Design review of an antibody Fv against a DUF1902 domain-containing protein

The target was a DUF1902 domain-containing protein from Pseudomonadota, possibly a single domain of the full protein. Its sequence was: MQKVFTISAEWDSDASIWSATSDDVVGLATEADSIEVLFNKLSSMLPELMLLNKLTDQAEIVYEVLARKCATAHIPTEA

The site spanned a helical face and neighbouring strands and loops, mixing hydrophobic side chains with many acidic ones. The binder was an antibody Fv that started as: VH: QVQLVQSGAEVKKPGSSVKVSCKASGYSFKFYTLSWVRQAPGQGLEWIGGIDAFDGKTNYNAKFQGRVTITVDKSTTTAYMELSSLRSEDTAVYFCARHGTGEGPRTLDVWGQGTTVTVSS VL: DIQMTQSPSSLSASVGDRVTITCKASQSIDKRLAWYQQKPGKAPKFLIYAADKLESGVPDRFSGSGSGTDFTLTISSLQPEDFATYFCQQYRTRTLTFGQGTKLEIK

Modelled complex:
Amino acid sequence: MQKVFTISAEWDSDASIWSATSDDVVGLATEADSIEVLFNKLSSMLPELMLLNKLTDQAEIVYEVLARKCATAHIPTEA
Amino acid sequence: QVQLVQSGAEVKKPGSSVKVSCKASGYSFKFYTLSWVRQAPGQGLEWIGGIDAFDGKTNYNAKFQGRVTITVDKSTTTAYMELSSLRSEDTAVYFCARHGTGEGPRTLDVWGQGTTVTVSS
Amino acid sequence: DIQMTQSPSSLSASVGDRVTITCKASQSIDKRLAWYQQKPGKAPKFLIYAADKLESGVPDRFSGSGSGTDFTLTISSLQPEDFATYFCQQYRTRTLTFGQGTKLEIK
Repeated sequence: MQKVFTISAEWDSDASIWSATSDDVVGLATEADSIEVLFNKLSSMLPELMLLNKLTDQAEIVYEVLARKCATAHIPTEA
Repeated sequence: QVQLVQSGAEVKKPGSSVKVSCKASGYSFKFYTLSWVRQAPGQGLEWIGGIDAFDGKTNYNAKFQGRVTITVDKSTTTAYMELSSLRSEDTAVYFCARHGTGEGPRTLDVWGQGTTVTVSS
Repeated sequence: DIQMTQSPSSLSASVGDRVTITCKASQSIDKRLAWYQQKPGKAPKFLIYAADKLESGVPDRFSGSGSGTDFTLTISSLQPEDFATYFCQQYRTRTLTFGQGTKLEIK
């Protein structure tokens, strides 16, 4: 059975940035301007961080990014 | 042991620049963000800016935008902060600090010893 | 920027006292608040993150509470080494801001 490492990405509306952290990946804390940039950054960071912190002995890892962005939408009033 | 060691005290004239270094050891430098924080004599703490050591991306306090440059050298695991156009009100102790992870991603969990910068004519 | 206001600015207390320091944010920061201790001539020391979680090695007489805009740091039984200045810091946004500090002095 292969472990899936979970990355939590949260939109910071005040700073207009995505923040990524993980309870599964010790030491991960990074940010990016868009979710696509964040994902590309994670693909570079995770292999090195996993190896450095000895989080896997496998040649391949499976990870998922769970992204959350909360927003307010305003319903138009009658004109 | 996680450690941040800063360069020594500086005495500068108004209008000049100062560059403070922060040598990191005991952790994987490129996976953390560092910040610079200053404290004027008898005053509180003021965040200057930070840098992601992985890609060199910076974020500055608007108050210092245009006068501050924060950089890293991954090969020496050292961060730098350069503040230009110095004024007497820039007299302060300048700290570098490492950002936390997990539930404290923009906390400052390890601090350097501080570098006193004195700006006087 | 999110303004952080601490109260009181200073207080005097005796060893063994229970003390409470408050920190108020100008807008909600959820629980993204840290507390630091600073002794004269030293760098700040990281105490609490996420408003109520103690950093490793911090004595359990320290506790934090709060969410939204109103936060407290409590020292349940003051020790001689606890006389210092305490700062709160919000990390909800990328622009980090600190409270002005609370100086805790021996009575």

Binding was never measured, and all structures and outcomes here are computational predictions. Binder residues carry H: for the heavy chain or L: for the light chain, and target residues have no prefix. Numbering is sequential along each chain. Each trial was made on, and compared with, the best design so far, called the template.

In the starting model, H:Phe31 lay against Met45 and Glu48, H:Phe54 against Lys41, H:Thr101 against Ala29, and L:Arg94 against Ala15 and Ile17. Salt bridges joined H:Asp52 to Lys41, H:Lys57 to Asp33, and H:Arg106 to Asp12 and Glu31.

Trial 1 placed H:p.Ser28Thr and H:p.Arg106Lys on the binder, and predicted binding went down. H:Ser28 in CDR-H1 had only grazed Leu52, whereas H:Arg106 in CDR-H3 had bridged Asp12 and Glu31. Lysine keeps the charge but lacks arginine's broad hydrogen-bonding head, which may have mattered. However, the variant could not be placed reliably, and neither mutation was tested alone.

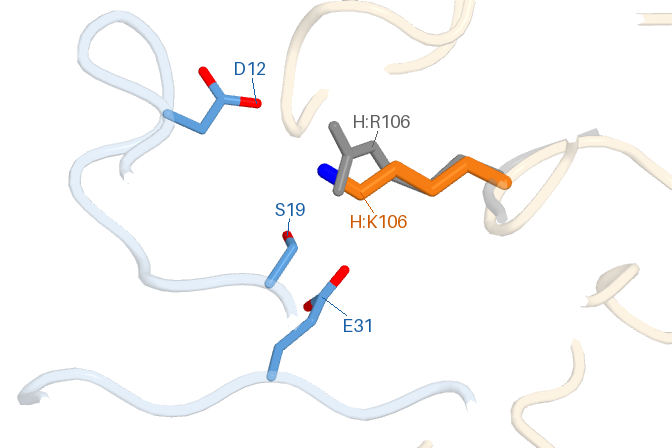
H:p.Arg106Lys is shown with the old side chain in gray, the new one in orange, and target residues Asp12, Ser19 and Glu31 in blue. Throughout, dashed lines are the polar contacts of just the one model drawn; a bond that most other predictions lack is treated as absent in the text.

In trial 2, the binder carrying H:p.Asp55Asn and L:p.Arg94Ser was computed to bind less favorably than the template. H:Asp55 in CDR-H2 had made no consistent contact, while L:Arg94 in CDR-L3 had covered Ala15 and Ile17. Serine may have been too short for that patch, but there was no dependable pose to show which change was responsible.

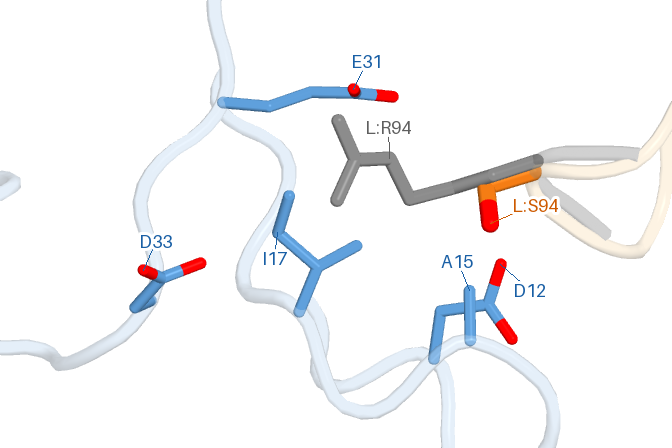
L:p.Arg94Ser is overlaid on the template's pose, with target Asp12, Ala15, Ile17, Glu31 and Asp33.

In trial 3, the H:p.Phe54Trp and L:p.Arg94Val variant showed improved predicted binding and became the template. In CDR-H2, the larger indole extended the contact from Lys41 to Ser44, Met45 and Glu48 along the helix. L:Val94 kept Ala15 and Ile17, and added packing and a backbone hydrogen bond to Asp12. Elsewhere, H:Asn59 gained a hydrogen bond to Glu31, H:Pro105 met Thr21, and L:Arg92 formed a salt bridge with Glu10. Either mutation could have contributed.

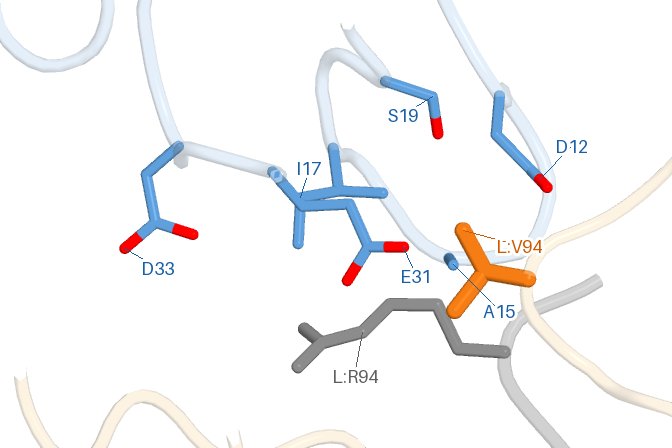
L:p.Arg94Val is shown with target Asp12, Ala15, Ile17, Ser19, Glu31 and Asp33.

Trial 4 combined L:p.Arg32Asp and L:p.Arg92Tyr, which were predicted to be detrimental to binding. Both arginines, in CDR-L1 and CDR-L3 respectively, had paired with Glu10, and neither replacement held a contact. Losing those salt bridges probably outweighed any relief of repulsion between L:Arg92 and Arg68. The H:Asn59 hydrogen bond also disappeared, and H:Asp52 came close to the like-charged Glu31.

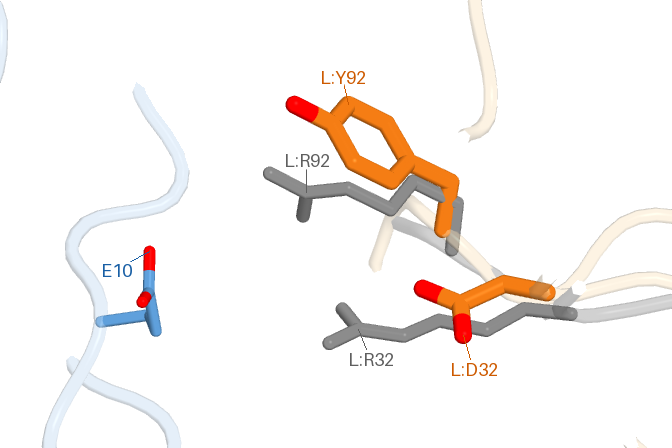
L:p.Arg92Tyr and L:p.Arg32Asp are shown with target Glu10.

Under H:p.His99Glu and L:p.Val94Arg in trial 5, the modelled interface became stronger, and both were carried forward. The restored arginine kept the backbone bond to Asp12 and the contacts with Ala15 and Ile17, while reaching Glu31 for a salt bridge that valine cannot make. H:Arg106 traded a hydrogen bond to Ser19 for a salt bridge with Asp12, and L:Thr93 settled against Asp14. Neither H:His99 nor H:Glu99 in CDR-H3 steadily touched the target, although an indirect contribution remained possible.

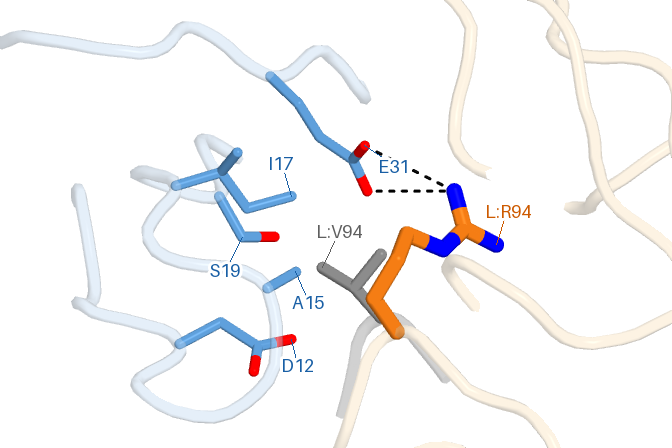
L:p.Val94Arg is shown with target Asp12, Ala15, Ile17, Ser19 and Glu31.

Trial 6, H:p.Asp52Glu with L:p.Arg94Gln, was predicted to be strongly affinity-reducing. H:Asp52 in CDR-H2 had hydrogen-bonded to Thr30 and paired with Lys41, an arrangement that the longer glutamate may not fit. Glutamine also lacks the charge with which L:Arg94 had held Glu31. No reliable pose emerged to support either explanation.

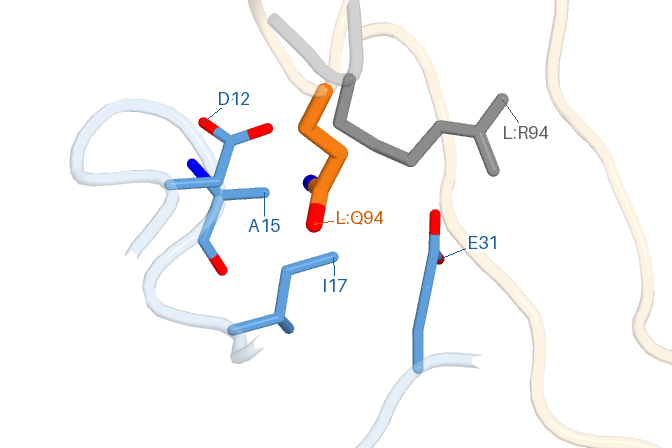
L:p.Arg94Gln is overlaid on the template's pose, with target Asp12, Ala15, Ile17 and Glu31.

Trial 7 put H:p.Trp54Met alone on the binder, and predicted binding fell sharply. Of the helical residues that tryptophan had covered, methionine reached only Met45, suggesting that a flexible chain could not replace a broad ring. H:Lys57 also lost Ala32, while Glu31 lost its hydrogen bond from H:Asn59 and its packing with L:Arg94.

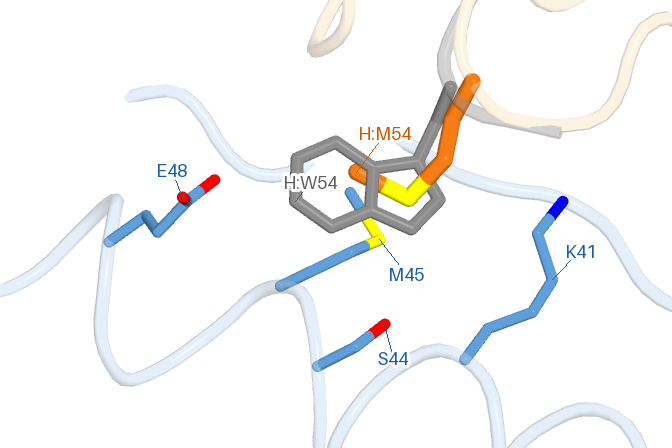
H:p.Trp54Met is shown with target Lys41, Ser44, Met45 and Glu48.

In trial 8, the binder carrying H:p.Asp52Leu was computed to bind far less favorably than the template. Its position on the target was uncertain. Leucine resembles aspartate in shape but can neither hydrogen-bond to Thr30 nor pair with Lys41, so this single mutation pointed to a need for the carboxylate.

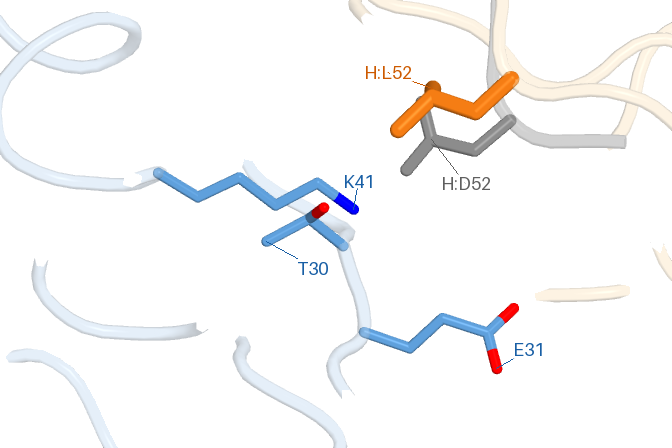
H:p.Asp52Leu is shown with target Thr30, Glu31 and Lys41.

In trial 9, the L:p.Arg92Thr variant showed reduced predicted binding. The salt bridge with Glu10 gave way to contact with Asp14, and the binder shifted. L:Arg32 gained a salt bridge with Asp12, and L:Arg94 bonded to the backbone of Ala15 and Ser16. These gains apparently did not make up for the lost bridge and for CDR-H2 contacts lost at Thr30, Glu31 and Ala32.

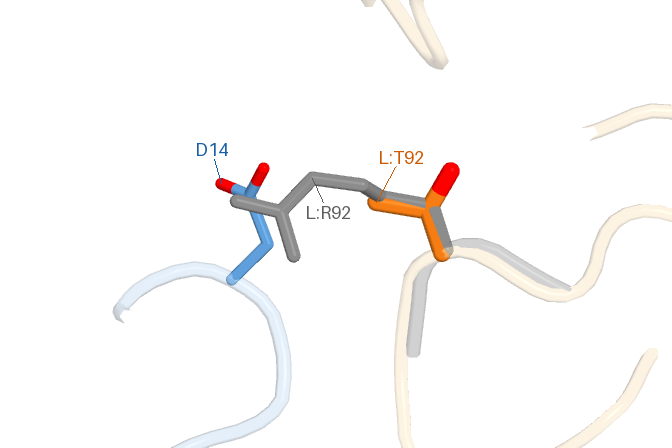
L:p.Arg92Thr is shown with target Asp14, with the template overlaid on the new pose.

Trial 10 introduced L:p.Thr93Pro, which the model found detrimental to binding. Proline still touched Asp14, but its neighbours suffered: L:Arg92 lost its Glu10 salt bridge and L:Arg94 its packing against Glu31. The ring's constraint on the backbone may have distorted CDR-L3. New contacts from H:Thr101 to Leu28 and from H:Arg106 to Ser19 did not compensate.

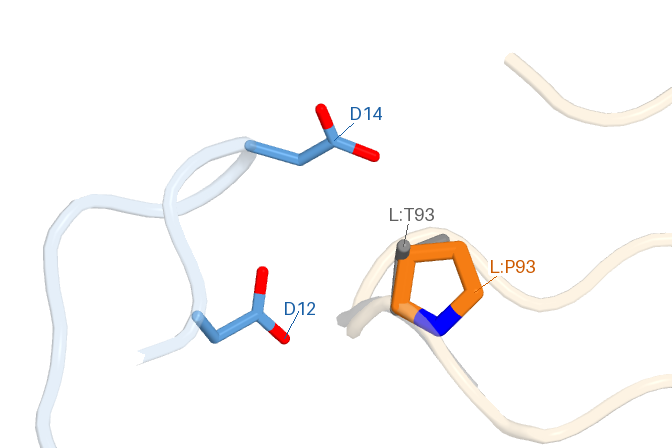
L:p.Thr93Pro is shown with target Asp12 and Asp14.

Under H:p.Asp52Ser and H:p.Arg106His in trial 11, the predicted interface became much weaker. Serine removed the charge facing Lys41, and the shorter, mostly neutral histidine was unlikely to bridge Asp12 and Glu31. The model settled on no trustworthy pose, and the two effects could not be separated.

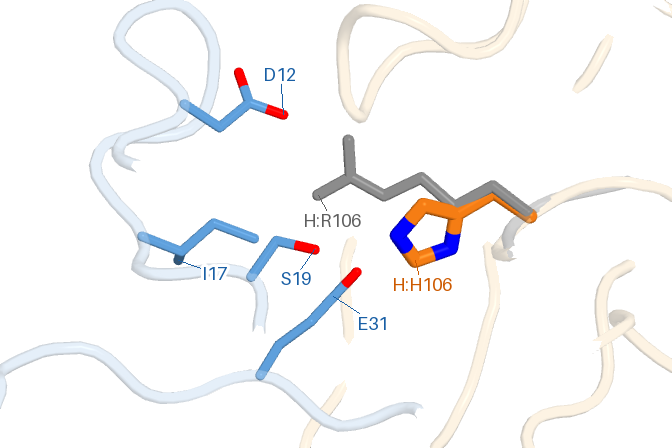
H:p.Arg106His is overlaid on the template's pose, with target Asp12, Ile17, Ser19 and Glu31.

Trial 12, H:p.Gly102Trp, was computed to be affinity-reducing. This CDR-H3 glycine had lightly brushed Thr21 and Leu28, whereas tryptophan rested against Val26. The contacts did not explain the decline, though the loop may need glycine's small size or backbone freedom.

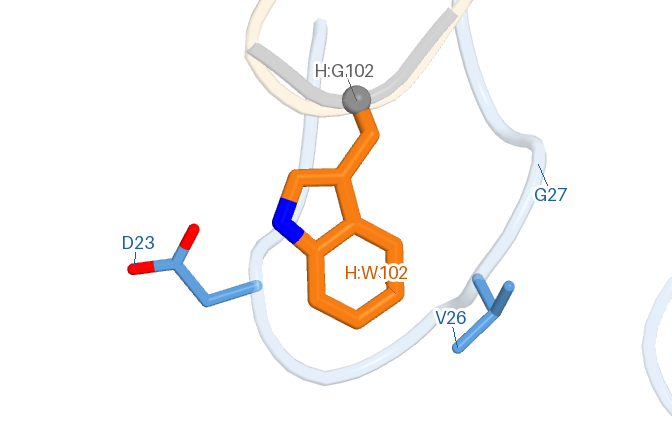
H:p.Gly102Trp is shown with target Asp23, Val26 and Gly27.

Trial 13 placed L:p.Arg92His and L:p.Thr93Tyr on the binder, and predicted binding dropped steeply. Histidine gave up the Glu10 salt bridge and only skimmed Asp12, while tyrosine kept the Asp14 contact. H:Arg106 lost its bridges to Asp12 and Glu31, and H:Lys57 lost Ala32. This wider loss of charge pairing may explain the size of the drop.

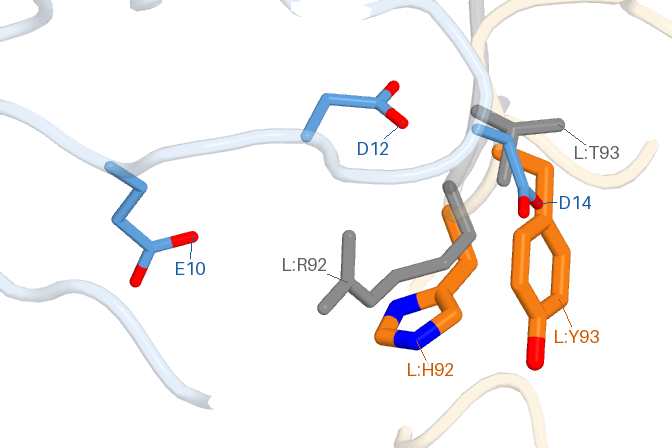
L:p.Thr93Tyr and L:p.Arg92His are shown with target Glu10, Asp12 and Asp14.

In trial 14, the binder carrying H:p.Trp54Phe bound far less favorably than the template in the model. Phenylalanine kept Lys41 and Ser44 but missed Met45 and Glu48. Contacts from H:Asn59 to Glu31, H:Pro105 to Thr21 and L:Arg32 to Glu10 also vanished. This reversion isolated one mutation from trial 3 and suggested that the ring's size mattered.

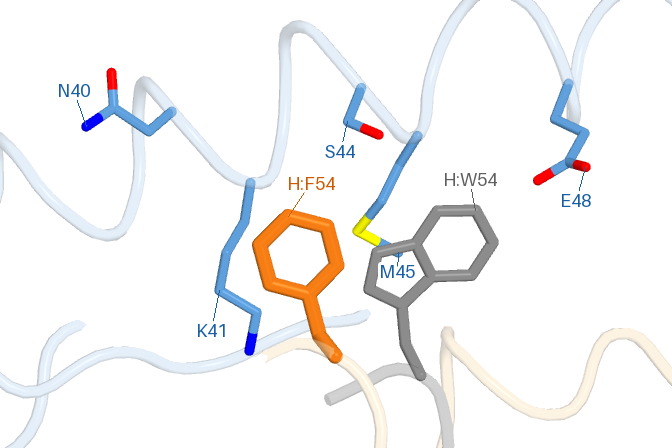
H:p.Trp54Phe is shown with target Asn40, Lys41, Ser44, Met45 and Glu48.

In trial 15, the H:p.Phe31Leu and H:p.Asp55Glu variant showed greatly reduced predicted binding. In the template, H:Phe31 in CDR-H1 covered Met45, Glu48, Leu49 and Leu52, but leucine retained only Met45 and Leu49. H:Asp55 had by then acquired a salt bridge with Lys41, which glutamate touched without pairing. L:Arg94 also lost its packing against Glu31. Both conservative changes thus cost contacts, and either could have driven the result.

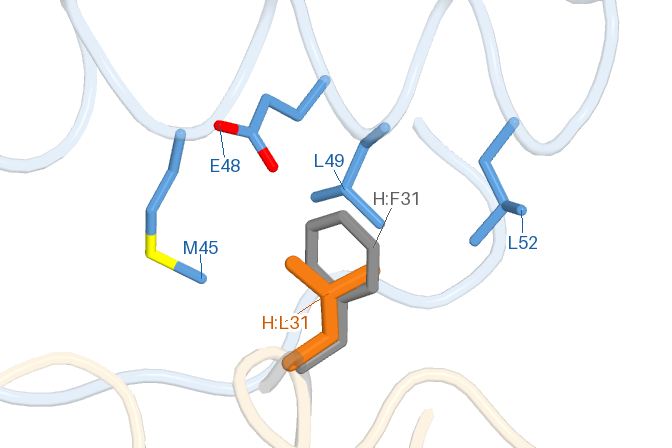
H:p.Phe31Leu is shown with target Met45, Glu48, Leu49 and Leu52.

Trial 16 combined H:p.Asp52Gln and H:p.Pro105Asn, which were predicted to be highly detrimental. Glutamine removed a charge that had paired with Lys41, and asparagine replaced the CDR-H3 proline resting on Thr21. The complex could not be modelled with confidence. Given trial 8, losing the aspartate may have been enough, leaving the effect of asparagine unknown.

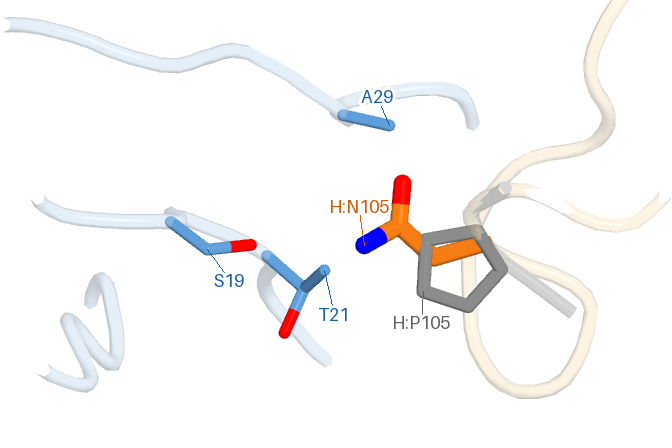
H:p.Pro105Asn is overlaid on the template's pose, with target Ser19, Thr21 and Ala29.

Under H:p.Trp54Phe and L:p.Thr93Gly in trial 17, the computed interface became much weaker. Phenylalanine reached Lys41, Ser44 and Met45 but not Glu48, and glycine let go of Asp14. Contacts from H:Lys57 to Ala32, H:Asn59 to Glu31 and H:Arg106 to Asp12 were lost too. Since the smaller ring alone had been very costly, glycine's share was unclear.

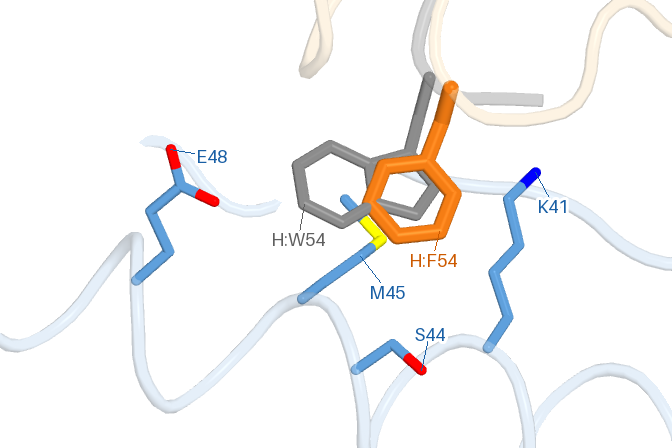
H:p.Trp54Phe is shown with target Lys41, Ser44, Met45 and Glu48.

Trial 18, H:p.Pro105Met, was predicted to be affinity-enhancing and was kept. Proline had packed only against Thr21, whereas methionine stretched across Ser19, Thr21, Ala29, Thr30 and Glu31. H:Gly102 also gained a backbone-to-backbone hydrogen bond with Leu28. The longer side chain probably filled the strand surface better, and removing proline may have let the loop settle.

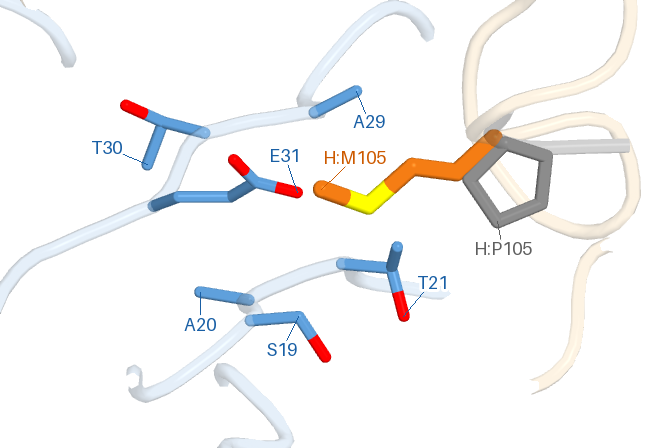
H:p.Pro105Met is shown with target Ser19, Ala20, Thr21, Ala29, Thr30 and Glu31.

The trial 18 design was the best overall, with a confidently modelled interface and far better predicted binding than the start. It carried H:p.Phe54Trp, H:p.His99Glu and H:p.Pro105Met, with L:Arg94 restored. Its sequence was: VH: QVQLVQSGAEVKKPGSSVKVSCKASGYSFKFYTLSWVRQAPGQGLEWIGGIDAWDGKTNYNAKFQGRVTITVDKSTTTAYMELSSLRSEDTAVYFCAREGTGEGMRTLDVWGQGTTVTVSS VL: DIQMTQSPSSLSASVGDRVTITCKASQSIDKRLAWYQQKPGKAPKFLIYAADKLESGVPDRFSGSGSGTDFTLTISSLQPEDFATYFCQQYRTRTLTFGQGTKLEIK

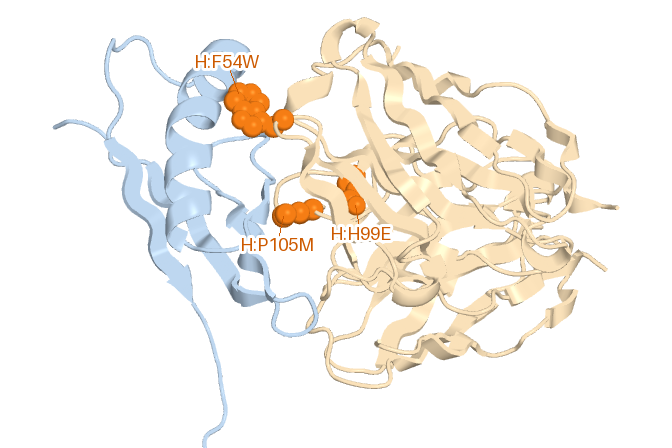
The whole final complex is shown with the target in pale blue, the binder in pale orange, and side chains that differ from the start as orange spheres.

On the target's helix, the predictions favored broad aromatic side chains: H:Trp54, where phenylalanine and methionine both fell well short, and probably H:Phe31. Beside Lys41 and Thr30 they favored the short acid H:Asp52, supported at Lys41 by H:Asp55. Every variant that replaced H:Asp52 fared far worse, although only leucine was tested alone. Over the strands they favored the long, flexible, hydrophobic H:Met105.

Against the acidic residues, the predictions favored arginines: L:Arg32 and L:Arg92 for Glu10, H:Arg106 for Asp12 and Glu31, and L:Arg94 for Glu31 and the Ala15 and Ile17 patch. Of these, only L:Arg92 was changed in isolation, and L:Val94 also appeared in an improved design. The value of H:Glu99 remained unresolved. The predictions argued against removing these charge pairs, shrinking the aromatics on the helix, or putting proline in place of L:Thr93 or tryptophan in place of H:Gly102.